# Reading the interface between a minibinder and a YigZ family protein

The starting design was a 94-residue minibinder that laid two helices across a largely helical face of its target, a YigZ family protein from Liquorilactobacillus. All structures and binding changes described here were computed, and none was measured in the lab.

Target sequence: MINSYLTIKKAGHSEISIKKSVFICSIARTKNEDEARTFIAKTKAVYPKANHNCFAYVIGEHNEIQRESDNGEPSGTAGVPILEVLKKNDLKDVTAVVTRFFGGIKLGTGGLIRAYTQSTVSTITAIGIVKCVLQKIIYLEVSYSQHNRLKIFLEQNNITLIKADFAAVVTLQVSVASTETIAFKESVIDFLNARVTFKEGPERYVEVDYD

Starting design: SFSEEEEEALIAEAFALLSYAMDIVDAISERRRRRHRNERDRDRSFRDRRRRFLALVGLFDEFTDALEAGDGLEAFEQFLQDVARAMRRFRHSQ

A model of the two together, with the target as the first chain:
């Protein structure tokens, strides 16, 4: 699992017009090709009278799955521009579909490349990008006499406290960036004079604002 | 003046050049990322990369506007100069 990656903030769409053609970019997070194909199919169903539904997606920790389609536009004029926008914004697990309604004025190759690029860029800009950070759950077992000091320490160090359990010992459940777990544990050991027991929980991605 | 086919080929080459310019900048940034291991430096690198891409897209837009206005050779020359200038700026900002 990678420590962090970028993706779109949420699913959404936006519209632009160029020479009376309307371009609607619909974008969503897709974790695998089945989700991408489902999203593409849904978007095509929303716009059954569209002249073209071009798409691109990037999937996988290393963008190892990349696909694009011109969907009846001239070769290289739609899918490639969409894909380049996704890649150059370093997005992961994203599918973009750009739907075109022909407005009666021809766009040459350059006009199409420009339109599909701008439609995708404007939609990503409007929706926003988030950073997903891999965080690990850590359980801190301490005595009742130590737990208030530990809570204050956690607050002062901006550590997310998920919950506290009061049983034979006090157990504080925290979430820490996976790259910072060793340093975090060392700082807690130093603060509590080693009067703490650690248990590790699962890892998961937490979204943080990126803009 | 260029024929329609010649204009289309030139636009395709200009877009390919933009992609190539970004690949070069990415290669330089990749070497820098390996030396900077904290998240703050990584975040700044990602935001700088996106900003540079949007700048190059803007130059492409200007080129296609100038080409449509009939400034064929001059438009392409200006695009090449602008990309070269942008790449020099990107290199110095790293």

Binder helix 1 ran from the target's Thr109 and Gly110, past Pro81 and Ile113, to Glu84 and Lys88. Helix 2 made salt bridges to the target's Lys131 near one end and to its Arg114 and Lys19 near the other, with a nonpolar stretch over target Val85, Val121 and Thr117 in between. Substitutions always refer to the binder, and each mutant was made from, and compared with, the baseline, meaning the best design up to that point.

## The ends of helix 2

Predicted binding deteriorated sharply after D43W/T64R. The binder's Asp43 had formed a salt bridge with target Lys131, and its Thr64 had rested against target Arg114. The mutant could not be docked with confidence, so its contacts are unknown. Trading an acid for a bulky ring and putting a positive charge beside an arginine are both plausible liabilities.

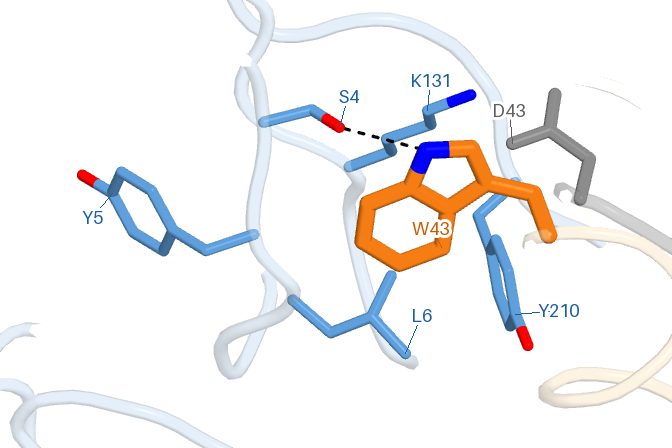
D43W near target Leu6, Lys131 and Tyr210, with the old side chain gray, the new one orange and target residues blue, as in all the close-ups. Throughout, dashed lines are the polar contacts of just the one model drawn; the text counts only contacts that most of the models share.

The computed consequence of R47K/E68P was weaker binding. Lys47 still packed against and hydrogen-bonded to target Tyr210, much as the arginine had. Pro68, however, gave up the glutamate's salt bridge to target Lys19, and the binder's Arg49 lost a hydrogen bond to the backbone of target Lys87. Proline also tends to disrupt helices, which makes it the likelier culprit.

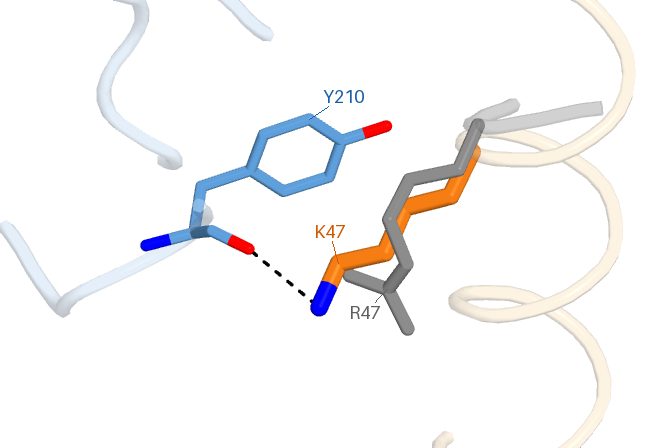
R47K beside target Tyr210.

## The nonpolar middle and its borders

Compared with the baseline, F15Y/T64V was predicted to enhance affinity greatly, and it became the new baseline. Tyr15 kept the phenylalanine's contact with target Ile113 but not, in this model, those with Pro81 and Glu84. Val64 sat against target Arg114 as the threonine had, while the binder's Glu8 picked up hydrogen bonds to the backbone of target Thr109 and Gly110. Valine may suit the aliphatic stem of that arginine, but these modest changes do not readily explain so large a gain.

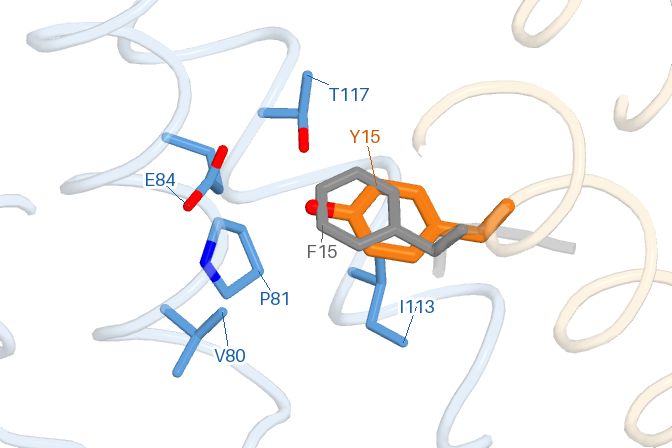
F15Y among target Val80, Pro81, Glu84 and Ile113.

A12R/F53Y brought a predicted gain in affinity and was carried forward. Ala12 had made no lasting contact, whereas the much longer Arg12 packed on target Thr109 and hydrogen-bonded to the backbone of Ser75, although the binder's Glu8 lost its backbone hydrogen bonds. Tyr53 kept a ring against target Val85 and Lys88. The arginine's reach into a target loop is the more visible explanation, but neither substitution was tested alone.

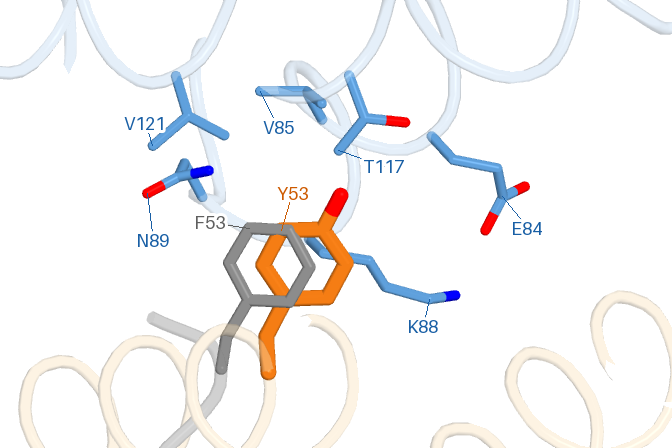
F53Y near target Val85, Lys88 and Asn89.

After Y15V/D43V/R49Y, modelled binding deteriorated badly, and no reliable complex emerged. In the baseline, Tyr15 lay on target Pro81 and Ile113, Asp43 paired with target Lys131, and Arg49 paired with target Asp90. Removing a ring and both charges together could have undermined the interface in several places.

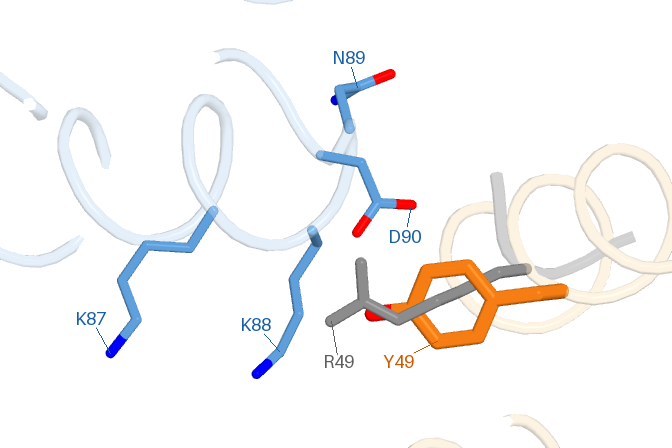
R49Y laid onto the earlier design's pose, near target Lys87, Lys88 and Asp90.

Y15I/D26N resulted in much weaker predicted binding. Ile15 reached target Ile113 but no longer Pro81, and the binder's Arg12 came away from target Ser75 and Thr109. Asn26 only grazed target Lys88, like the aspartate before it. A shorter, branched side chain at 15 may have seated this part of helix 1 less well than a flat ring did.

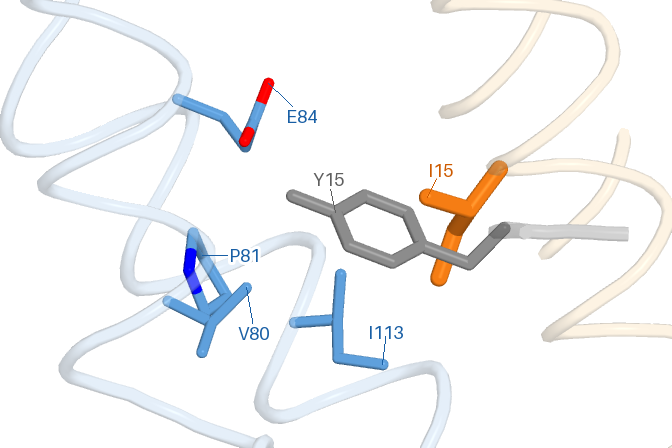
Y15I near target Pro81 and Ile113.

Relative to the baseline, Y15K/L54V/E68D was expected to reduce affinity severely. The model found no convincing placement for it. The substitutions put a charge where a ring had covered target Pro81 and Ile113, shortened the leucine that met target Val121, and shortened the acid that bridged target Lys19 and Arg114. Any of them could have contributed.

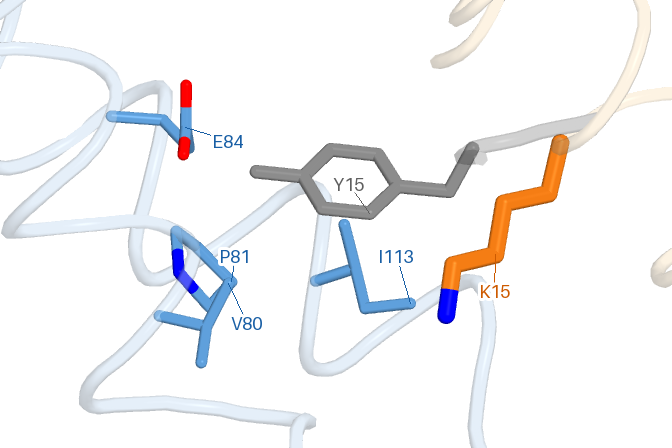
Y15K near target Val80, Pro81, Glu84 and Ile113.

With S19V/F46Q/D61S came a predicted affinity gain, and this mutant took over as the baseline. Val19 packed against target Glu84, which the serine had by then only brushed. Gln46 gave up the phenylalanine's packing on target Asp90 and Tyr210, but stayed on Leu6 and hydrogen-bonded to Asp90. Ser61 exchanged the aspartate's hydrogen bond to target Gln118 for hydrogen bonds to Arg114, and the binder's Arg47 gained one to the backbone of target Tyr210. Neutral polar groups seem to suit these charged neighbours, though the credit cannot be divided.

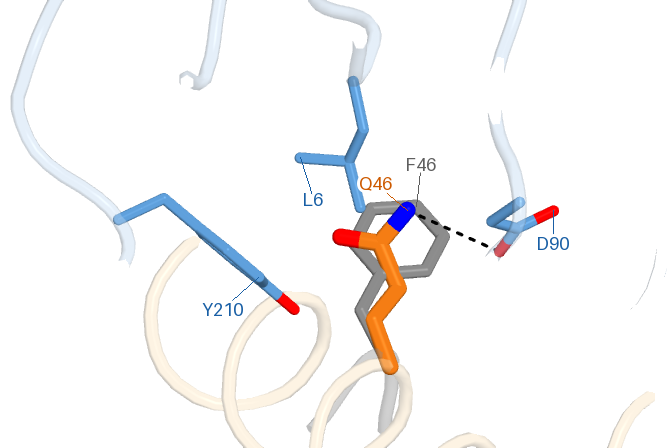
F46Q beside target Leu6, Asp90 and Tyr210.

Computed binding fell steeply after V19P/Y53A/D65Y, leaving no trustworthy pose to inspect. Proline probably disturbed helix 1 where Val19 had met target Glu84. Alanine removed the ring lying on target Val85 and Lys88, and tyrosine removed the charge with which Asp65 had held target Arg114.

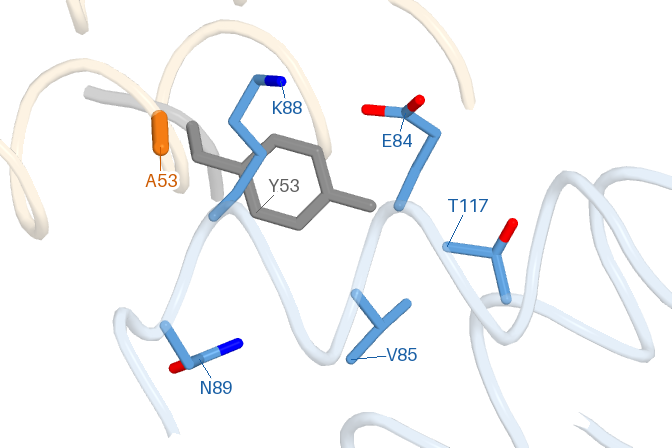
Y53A laid onto the earlier design's pose, near target Val85 and Lys88.

The predicted effect of Y53M/E68I was greatly weakened binding. Here too the binder had no well-defined placement. Methionine is hydrophobic but lacks the flat face that Tyr53 offered target Val85 and Lys88, and isoleucine cannot replace the salt bridges from Glu68 to target Lys19 and Arg114. The result fits a need for the ring, the acid or both.

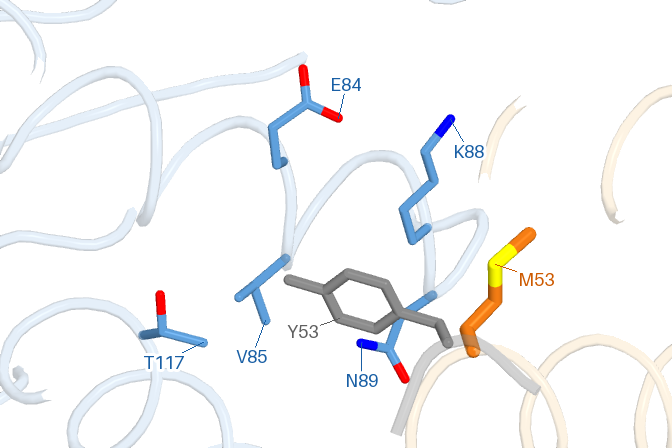
Y53M near target Val85, Lys88 and Asn89.

## Around the target's lysines

Against the baseline, E8H/D43T was predicted to lower affinity. His8 packed on target Thr109 as the glutamate had. Thr43 hydrogen-bonded to target Lys131 and touched Tyr210, but the salt bridge was gone. A neutral hydrogen bond was probably an incomplete substitute for the charge pair, although the histidine may share the blame.

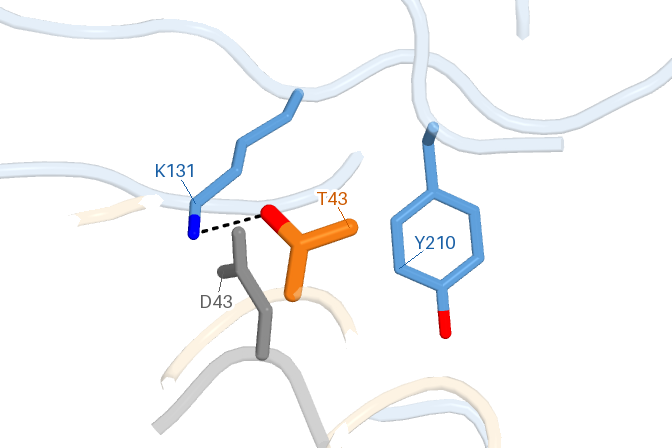
D43T beside target Lys131 and Tyr210.

M22S/D23S/D26F gave a gain in predicted affinity and was adopted as the baseline. All three positions faced target Lys88. Ser22 kept the methionine's contact, Ser23 surrendered the aspartate's salt bridge, and Phe26 packed against the lysine where Asp26 had hardly reached it. An unfavorable close approach between the binder's Arg49 and that lysine also disappeared. Lysine has a long hydrocarbon stem, and covering it with a ring while easing the repulsion may have outweighed the lost charge pair.

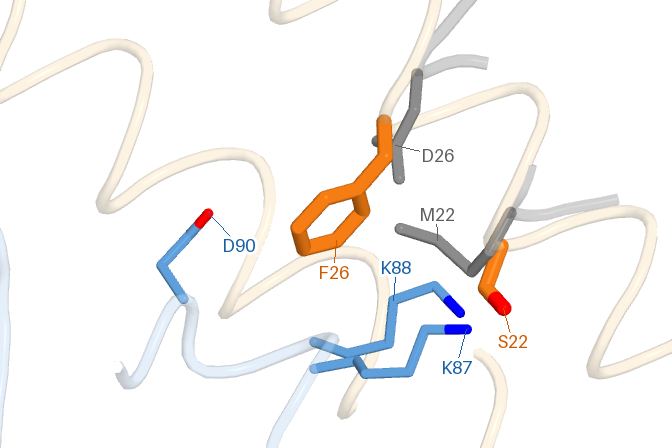
D26F and M22S near target Lys87, Lys88 and Asp90.

## The aromatic contacts and their polar neighbours

Modelled binding was much poorer after Y15L/E68D. Asp68 formed salt bridges with both target Lys19 and Arg114, where Glu68 in this baseline had reached only Arg114, so the shorter acid showed no obvious defect. Leu15 kept target Ile113 but lost Pro81, while the binder's Arg12 and Val19 stopped packing on target Thr109 and Glu84, respectively. As with isoleucine, this suggests that hydrophobicity alone was not enough at 15.

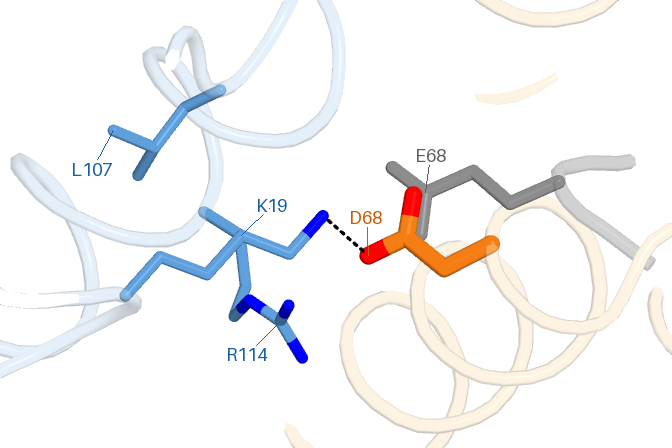
E68D near target Lys19, Leu107 and Arg114.

The computed outcome of E8D/Y15F/S61G was essentially preserved binding, and the baseline stayed as it was. Phe15 covered target Val80 as well as Pro81 and Ile113, and Asp8 hydrogen-bonded to target Thr109 where the glutamate had packed. Gly61 retained only the serine's backbone hydrogen bond to target Arg114, and the binder's Glu68 lost its salt bridge to that residue. Gains and losses may have cancelled, but the ring at 15 appeared to matter more than its hydroxyl.

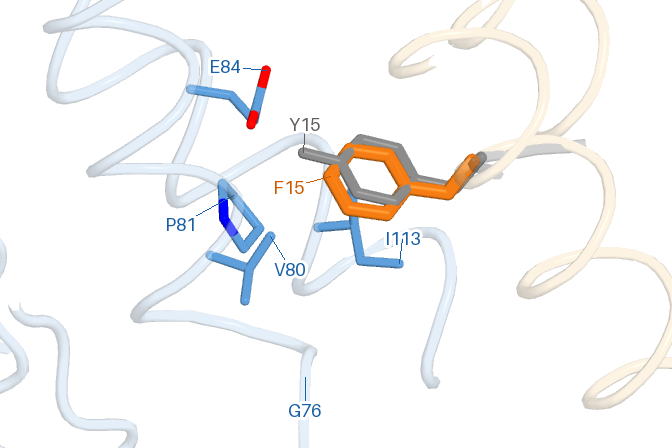
Y15F among target Val80, Pro81 and Ile113.

D43G/F60A was predicted to cut affinity far below that of the baseline. Gly43 lost the salt bridge to target Lys131 and the packing on Tyr210, and Ala60 no longer reached target Ile113 as the phenylalanine had. On helix 1, Glu8 and Arg12 lost contacts with target Thr109 and Ser75, respectively. Stripping side chains from two separate parts of helix 2 probably loosened the whole fit, and glycine also favors helices poorly.

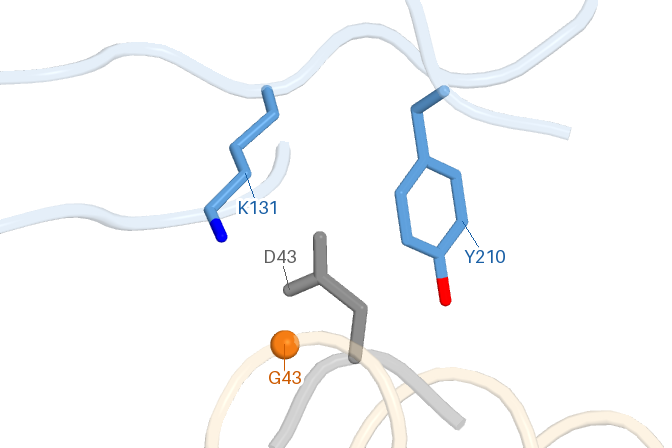
D43G near target Lys131 and Tyr210.

S23Q/R50Q/L54Y came out roughly level in predicted affinity and was not kept. Gln23, like the serine, scarcely met target Lys88. Gln50 lost the arginine's packing on target Ile129 but hydrogen-bonded to Asp90, Tyr210 and the backbone of Asn89. Tyr54 kept the leucine's contact with target Val121 and added a hydrogen bond to Asn89. This region seemed to accept alternatives, though the extra hydrogen bonds brought no net benefit.

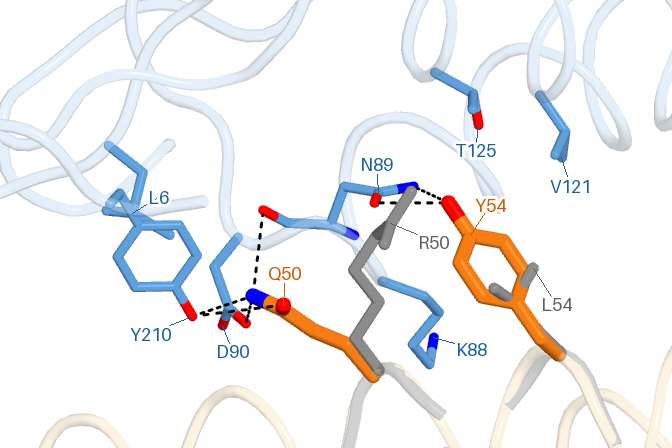
R50Q and L54Y near target Asn89, Asp90, Val121 and Tyr210.

Predicted binding dropped heavily after F26L/R47E/V64A. Leu26 still packed on target Lys88, but Glu47 lost the arginine's hold on target Tyr210. Ala64 left target Arg114 and only skimmed Gly110, both of which the valine had covered. The binder's Ile11 and Arg12 also lost contacts nearby, which suggests that Val64 had helped seat this end of both helices, although the charge reversal at 47 could have mattered as much.

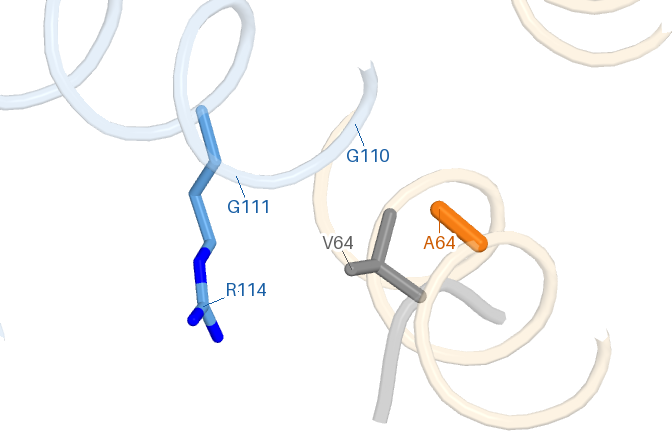
V64A near target Gly110, Gly111 and Arg114.

## The whole interface

The best design overall was the baseline established by M22S/D23S/D26F, which also carried F15Y/T64V, A12R/F53Y and S19V/F46Q/D61S. Its interface was modelled with confidence, and it was predicted to bind far better than the starting design.

Final design: SFSEEEEEALIREAYALLVYASSIVFAISERRRRRHRNERDRDRSQRDRRRRYLALVGLFSEFVDALEAGDGLEAFEQFLQDVARAMRRFRHSQ

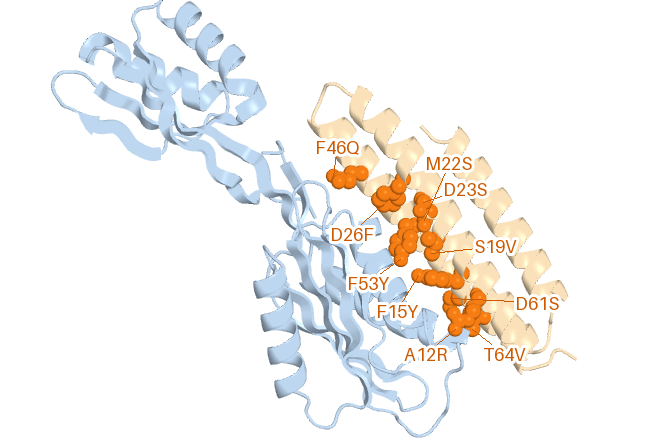
The final complex, with the target pale blue, the binder pale orange and the side chains that differ from the start as orange spheres.

Because the substitutions came in groups, the preference at any one position is an inference. In the middle of the interface, the predictions favor aromatic rings: tyrosine or phenylalanine at binder position 15 over target Pro81 and Ile113, tyrosine at 53 over target Val85 and Lys88, and phenylalanine at 60 against target Ile113. Around these they favor valine at 64 against target Gly110 and Arg114, valine at 19 against target Glu84, and phenylalanine at 26, with serines at 22 and 23, beside target Lys88.

At the polar margins, they favor aspartate at 43 for target Lys131 and acids at 65 and 68 for target Arg114. The favored designs also had arginines at 12, 47 and 49, reaching target Ser75, Tyr210 and Asp90, respectively, and glutamine at 46 beside target Leu6 and Asp90. Positions 50, 54 and 61 appeared to allow some variation.

The predictions argue against non-aromatic side chains at 15 and 53, removing the acid at 43 or 68, trimming 60 or 64 to alanine, placing an acid at 47 or an arginine at 64, and putting proline in either binding helix.